Scientist: The target is a complement C1q subcomponent subunit B-like protein from the clam Mercenaria mercenaria, possibly just one domain of it. The site spans several strands and their neighboring loops.

Target sequence: MYEAKTNSCNPASVPAKLEIDERVNLQSTYMLVEGSATPLIAFNAYTTDNGFHPKDKAVIFQHVLLNAGGGYNPMTGYFNAPVAGLYHFTAHACNRGEFFMVFSIMHEGNKIATSTEYEEKYSSCSSLSAPAVMAVGERVYIKSSYETSNLLSDEYRWPSFIGVLVRGNQ

Starting binder: GPMTIAQVEAKFEPKFAELRKAMARNKSEDDNEDIKALIRLLAESYLKMLAEAGAPVDMERDLEIVVSANTN

Co-folded model of the target and the binder:
Amino acid sequence: MYEAKTNSCNPASVPAKLEIDERVNLQSTYMLVEGSATPLIAFNAYTTDNGFHPKDKAVIFQHVLLNAGGGYNPMTGYFNAPVAGLYHFTAHACNRGEFFMVFSIMHEGNKIATSTEYEEKYSSCSSLSAPAVMAVGERVYIKSSYETSNLLSDEYRWPSFIGVLVRGNQ
Amino acid sequence: GPMTIAQVEAKFEPKFAELRKAMARNKSEDDNEDIKALIRLLAESYLKMLAEAGAPVDMERDLEIVVSANTN
């Protein structure tokens, strides 16, 4: 600040009175917003696929709405962790009435969430979520765990795959 | 309209058979737990439709019987 008071601090300044205090304060205000030290990593993708999805194949969510950090690959359906840390994932899937649907969240070879659906009369949707502690390059994806899981999409129902970094390893 | 009891039975048996076959082919116990969950959901729908068709269903007792019959 602007202790320029006893010696000549001739702060250059319009509005000079701000200058001395402001050097300290300007140092503080140069800091980026102090929300998180964690890199921005998040994705949100959906699919317009309809019909049966085979067992043990990754579901492709080809329509990418967000891919900050670039970890989601719409050609493979995989999310590869760009940084190590704790992530949170959500999958949303819809099923036609009278068909079976089983979708799982996989972290590498491990099933970390699953949703099973059957309704006789009505189409239905469900969401499932799981956290994962991931090393760099590890994969998370959605797979069918049943031979012919049905997948329903239309202009009102968007099966989706979403992930966010909650906290990076420092 | 409501189906008859015989029509409900004929509608659901192929679905139960499909799930039993899927469970027999699975090599992963985790995947078989998913199939068991489907069998339970299917059994609930089956018993509801039997009740709508006029069968005297006791959901608590009959659900356990149907699920057990299809999961060993």

How does the binder sit there?

Colleague: Its first two helices lie across a patch formed by target F100, V102, T116, Y118 and Y146. Around it are the target's acidic E98, E120 and E147 and basic K55, K111 and K121. The structures and binding effects are all computed estimates, untested by experiment. Each step is compared with the reference, the best design so far.

Scientist: What happens with L38V and E52W in the binder?

Colleague: Predicted binding is much weaker. In the reference, L38 on helix 2 rests against target F100, V102, T116 and Y146, while E52 forms a salt bridge with target K121. Valine shortens a central side chain and tryptophan removes a charge. Either could matter, and the variant has no reliable placement on the target.

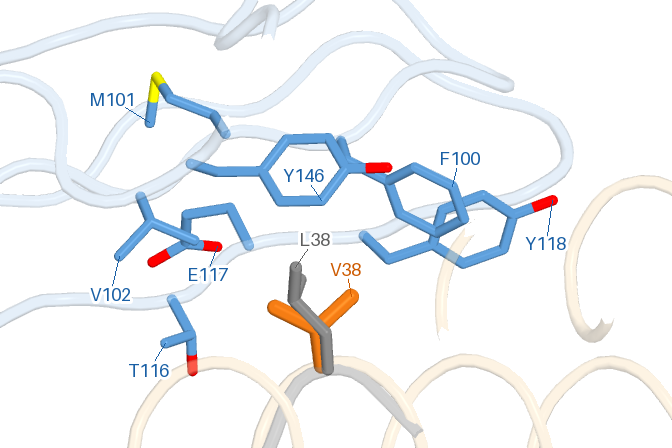
L38V overlaid on the reference pose near target F100, V102, T116 and Y146, with the old side chain gray, the new one orange and target residues blue. These views use one predicted model apiece and draw its polar contacts as dashes; the text counts only contacts that most of the models share.

Scientist: And E18D with L38F?

Colleague: That is predicted to be strongly deleterious, leaving the binding mode uncertain. Binder E18, on helix 1, lies against target F100 and Y146 and hydrogen-bonds to Y146. Aspartate keeps the charge but may fall short, while phenylalanine may crowd the space leucine fills.

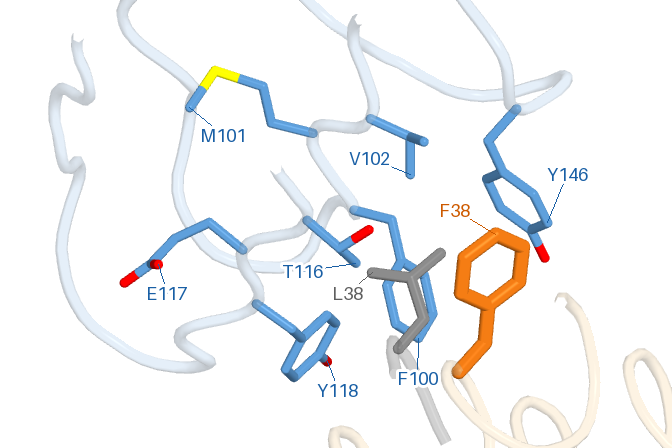
L38F among target F100, V102, T116, Y118 and Y146.

Scientist: How do A22R and D34I fare?

Colleague: They weaken predicted binding sharply. Binder R22 keeps alanine's contact with target Y146 and adds a salt bridge to E147. But I34, on helix 2, loses aspartate's salt bridge to target K111 and hydrogen bond to T114, touching only V102 and S145. Binder K15 and E18 also lose hydrogen bonds. The new charge pair apparently cannot offset these losses.

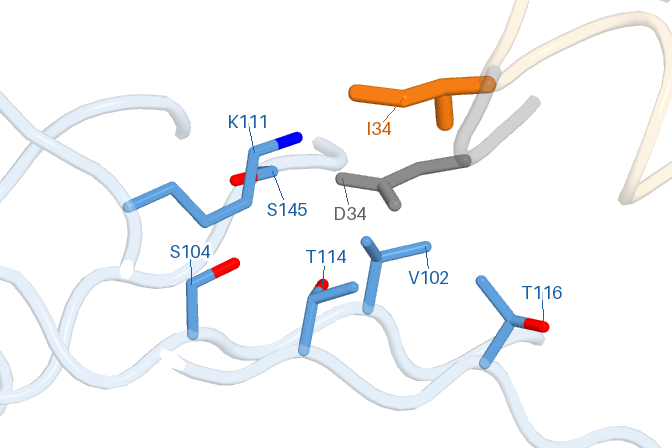
D34I near target V102, K111, T114, T116 and S145.

Scientist: What about K15L and L19V?

Colleague: Predicted binding is weaker. On helix 1, leucine trades K15's hydrogen bond to the target E98 backbone for contact with F100. The shorter V19 still meets target F100 but no longer Y146. Binder L38 and L41 also lose some packing, and polar contacts gained by E18 and D31 do not seem to compensate.

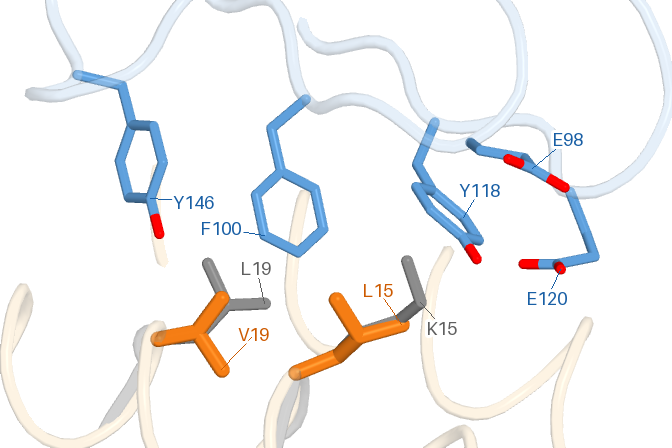
K15L and L19V near target E98, F100 and Y146.

Scientist: What comes of I35V and I39V?

Colleague: The pair is predicted to be beneficial and becomes the reference. Each change trims one carbon from helix 2. Binder V35 still touches target Y146, and position 39 has no persistent target contact either way. Binder E18 gains a hydrogen bond to target T148, while those from D30 to K111 and D34 to T114 disappear. The contacts don't clearly explain the gain.

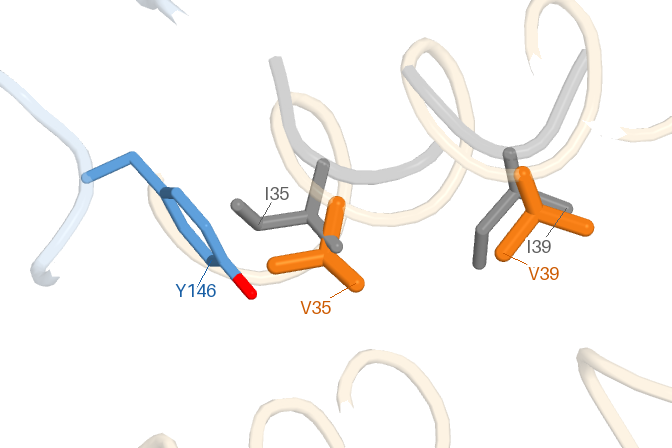
I35V and I39V, with target Y146.

Scientist: Next, K11A and K15E?

Colleague: Predicted binding falls steeply, with no trustworthy pose. Binder K11, on helix 1, forms salt bridges with target E98 and E120, and K15 bonds to the E98 backbone. Removing both positive charges and adding a negative one probably suits this acidic edge poorly.

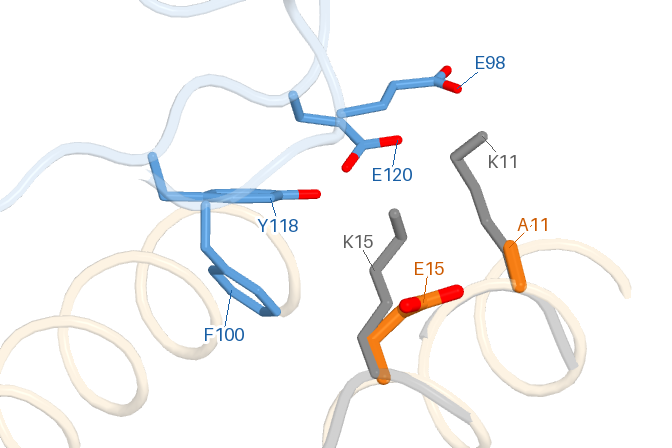
K11A and K15E overlaid on the reference pose near target E98 and E120.

Scientist: How about D34R with L38V?

Colleague: These are predicted to be highly deleterious, and the complex is poorly defined. Binder D34 pairs with target K111, which arginine would tend to repel. Valine again shortens the side chain spanning target F100, V102, T116 and Y146. Their separate costs are unknown.

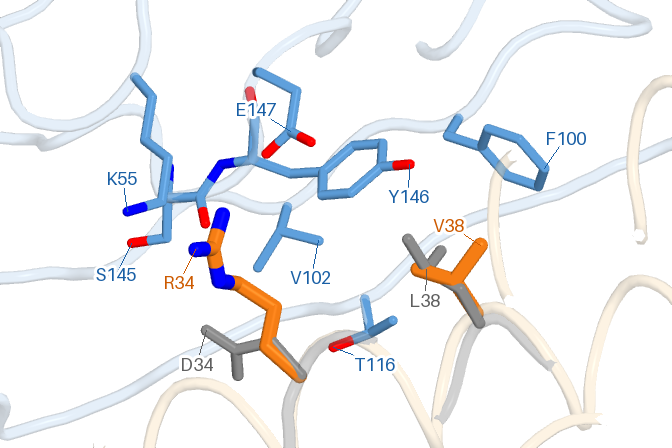
D34R and L38V overlaid on the reference pose near target F100, V102, T116 and Y146.

Scientist: What do D30S and K36R do?

Colleague: They are predicted to be neutral, so the reference stays. On helix 2, binder D30 only grazes target K111, whereas serine hydrogen-bonds to it. Position 36 stays positive and makes no lasting target contact. Here an extra hydrogen bond brings no evident gain.

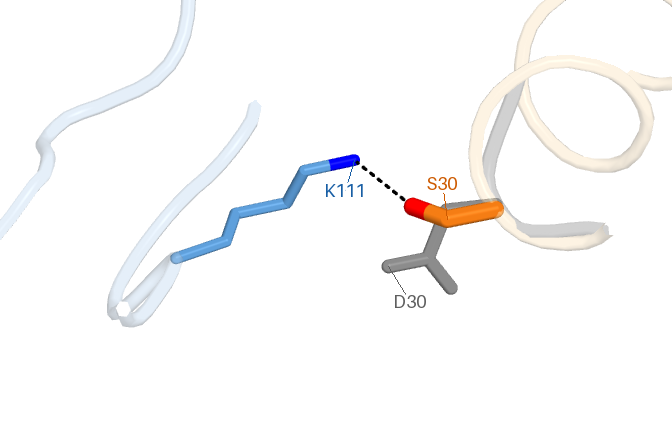
D30S beside target K111.

Scientist: And K11Y with D34S?

Colleague: Predicted binding is far weaker, without a dependable pose. Tyrosine cannot replace binder K11's salt bridges to target E98 and E120, nor can serine replace D34's to target K111. Both can hydrogen-bond, but losing charge pairs on both helices is plausibly too costly.

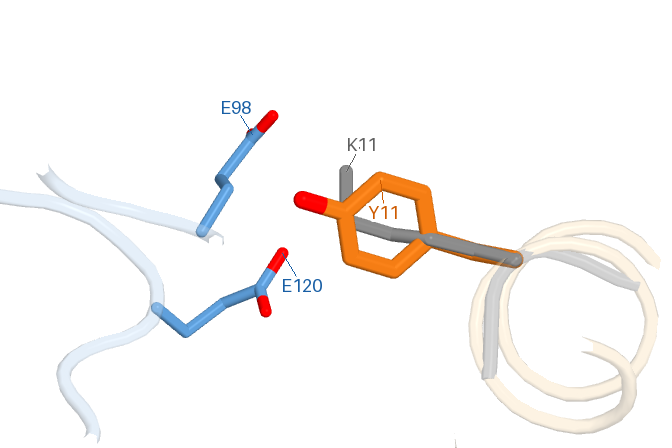
K11Y overlaid on the reference pose beside target E98 and E120.

Scientist: What is the effect of F12H and K15W?

Colleague: A large drop in predicted binding, with the binder's placement unresolved. Binder F12, on helix 1, lies against target E120, and histidine offers a smaller, more polar ring. Tryptophan replaces the flexible amine that reaches the target E98 backbone with a bulky, uncharged group, which may fit badly.

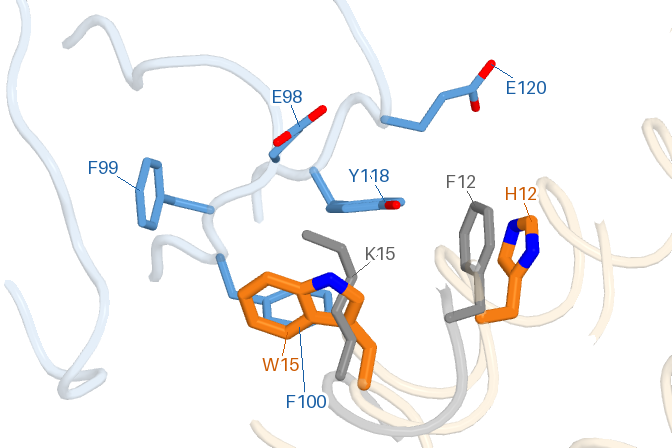
F12H and K15W near target E98, F100, Y118 and E120.

Scientist: What about L42M and E52N?

Colleague: The predicted effect is strongly deleterious, and no convincing pose emerges. Binder L42, on helix 2, contacts the rings of target F100 and Y118. Methionine is also hydrophobic, but unbranched and more flexible, so it may fit less snugly. Asparagine also gives up E52's salt bridge to target K121.

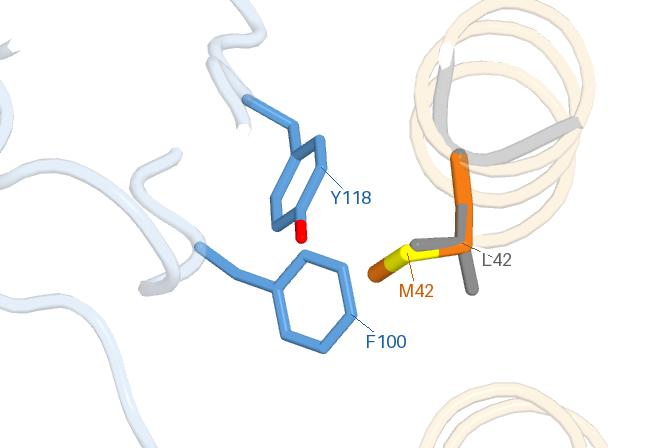
L42M overlaid on the reference pose beside target F100 and Y118.

Scientist: How do R25F and D30L turn out?

Colleague: Predicted binding is much weaker, and the arrangement is uncertain. Binder R25, on helix 1, pairs with target E147, and D30 sits near target K111. Both changes put hydrophobic groups beside charged residues, offering them no polar partner, which may explain the loss.

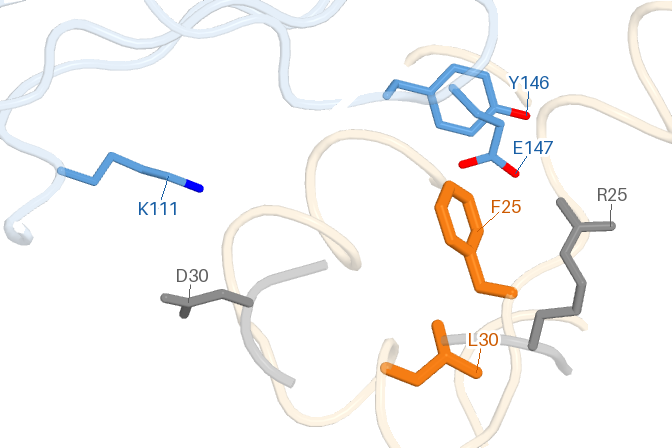
R25F and D30L overlaid on the reference pose near target K111, Y146 and E147.

Scientist: And A22S with P56K?

Colleague: Predicted binding is essentially unchanged, and neither change is kept. Binder S22 exchanges alanine's packing against target Y146 for a hydrogen bond to E147, perhaps an even trade. Position 56, in a binder loop, has no consistent target contact before or after.

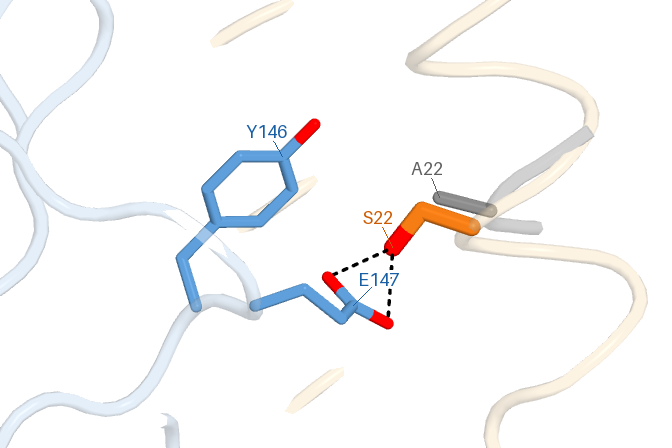
A22S beside target Y146 and E147.

Scientist: What if A22S is paired with D30S?

Colleague: Predicted binding is stronger, and both enter the reference. This time binder S22 bonds to target E147 while keeping the Y146 contact. S30 nestles against target K111, hydrogen-bonding through both side chain and backbone. Binder D31 gains contact with target K55 and a salt bridge to K111, although L41 loses T116. Each serine appeared earlier in a neutral pair, so they may help jointly, or their earlier partners may have masked a benefit.

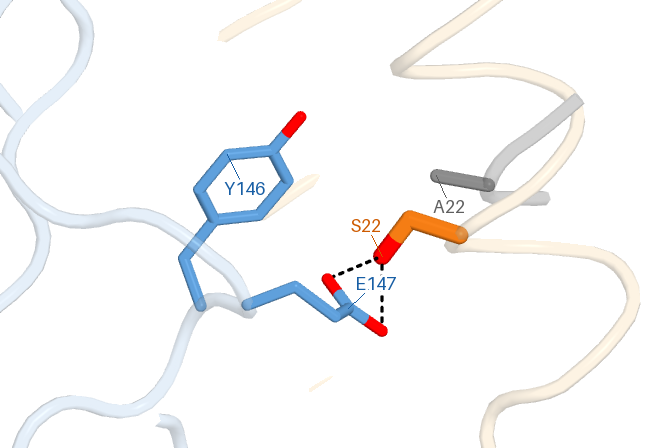
A22S with target Y146 and E147.

Scientist: What follows from K15I and E52S?

Colleague: They are predicted to be very deleterious, with no credible pose. Isoleucine cannot make binder K15's hydrogen bond to the target E98 backbone, and serine cannot make E52's salt bridge to target K121. Every replacement at either position so far accompanies weaker predicted binding, though always alongside another change.

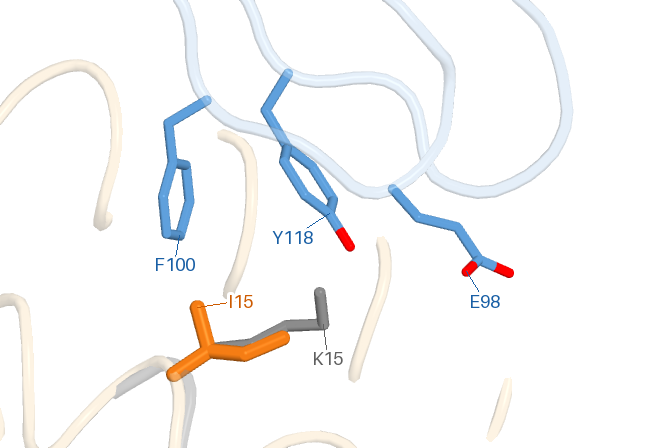
K15I overlaid on the reference pose near target E98, F100 and Y118.

Scientist: How about S28D and S68A?

Colleague: That pair is predicted to be beneficial and is carried forward. Neither binder position holds a steady contact with the target, so direct contacts don't explain it. Aspartate in the loop before helix 2 might stabilize that helix's start, and alanine might favor helix 3, but both ideas are conjecture.

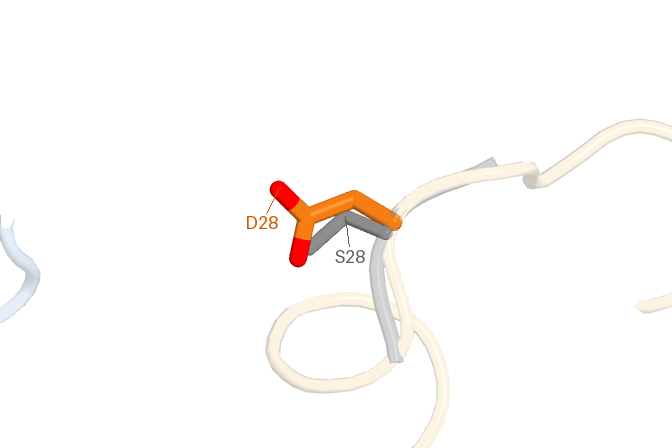
S28D, with no target residue close enough to be drawn.

Scientist: And F12Y with A37T?

Colleague: The prediction is neutral, so the reference stands. Binder Y12 keeps the packing against target E120 and adds a hydrogen bond to it. T37, on helix 2, touches target T116 as alanine does. Meanwhile binder K11 and L41 lose some packing, and N26 loses its bond to target K55, possibly canceling any gain.

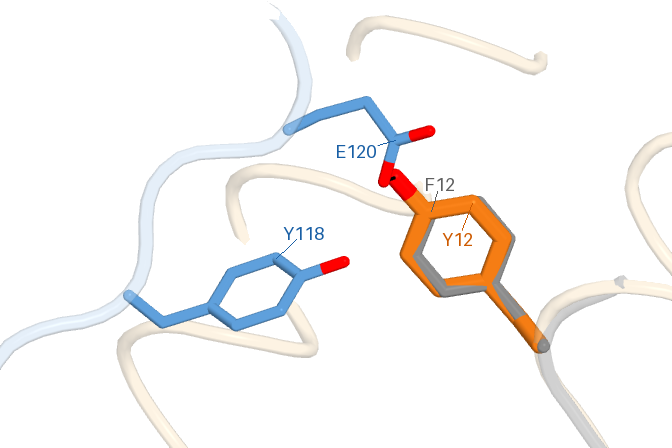
F12Y near target Y118 and E120.

Scientist: What do E18I and D31Q do?

Colleague: Predicted binding is far weaker, and the pose becomes unreliable. Isoleucine cannot supply binder E18's hydrogen bond to target Y146. Binder D31, on helix 2, forms salt bridges with target K55, K111 and K143 and bonds to S145. Glutamine would relieve repulsion from nearby target D56, but sacrificing those charge pairs probably costs more.

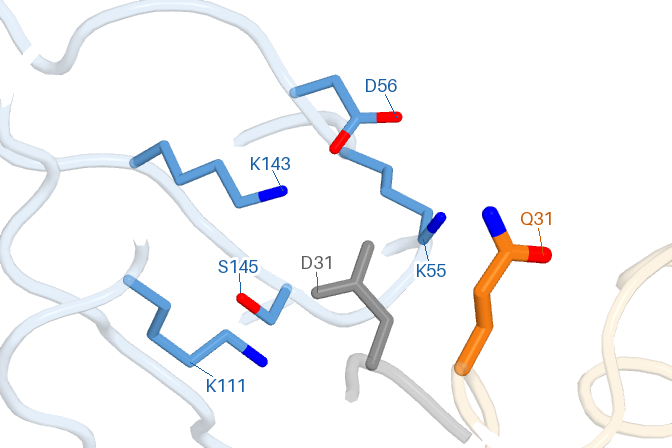
D31Q overlaid on the reference pose among target K55, D56, K111, K143 and S145.

Scientist: Which design comes out best overall?

Colleague: The one carrying A22S, S28D, D30S, I35V, I39V and S68A. Its predicted binding is much stronger than the starting binder's, and its interface is modeled with confidence.

Final binder: GPMTIAQVEAKFEPKFAELRKSMARNKDESDNEDVKALVRLLAESYLKMLAEAGAPVDMERDLEIVVAANTN

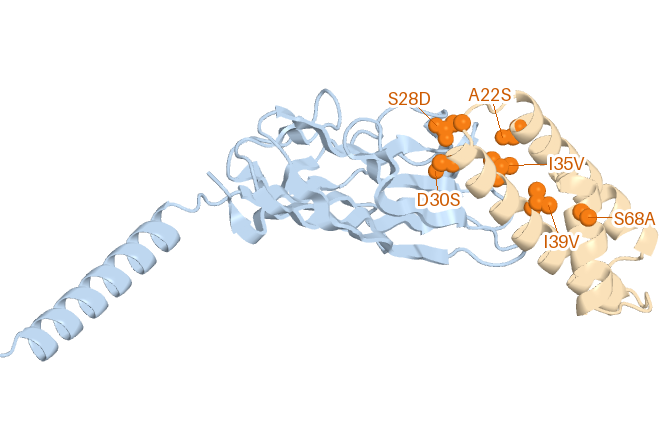
The final complex, with the target pale blue, the binder pale orange and side chains that differ from the start as orange spheres.

Scientist: So what does this target want from a binder?

Colleague: The predictions favor a closely fitted hydrophobic center with matching charges around it, though paired changes leave individual contributions uncertain. Binder leucines 19, 38, 41 and 42 cover the patch of target F100, V102, T116, Y118 and Y146, with valine sufficient at 35.

At the edges, they favor binder K11 and K15 facing target E98 and E120, and D31 and D34 facing the lysines around target K111. Binder E18 offers the reach and polarity to bond with target Y146. Small serines at 22 and 30 together suit target E147 and K111, and either phenylalanine or tyrosine fits at 12.

The predictions argue against resizing L38, removing or reversing those charges, and putting hydrophobic groups in place of polar partners. Replacing R25 or E52 also warrants caution, although their salt bridges are absent from the final model. An added hydrogen bond or salt bridge appears useful only when the surrounding contacts largely survive.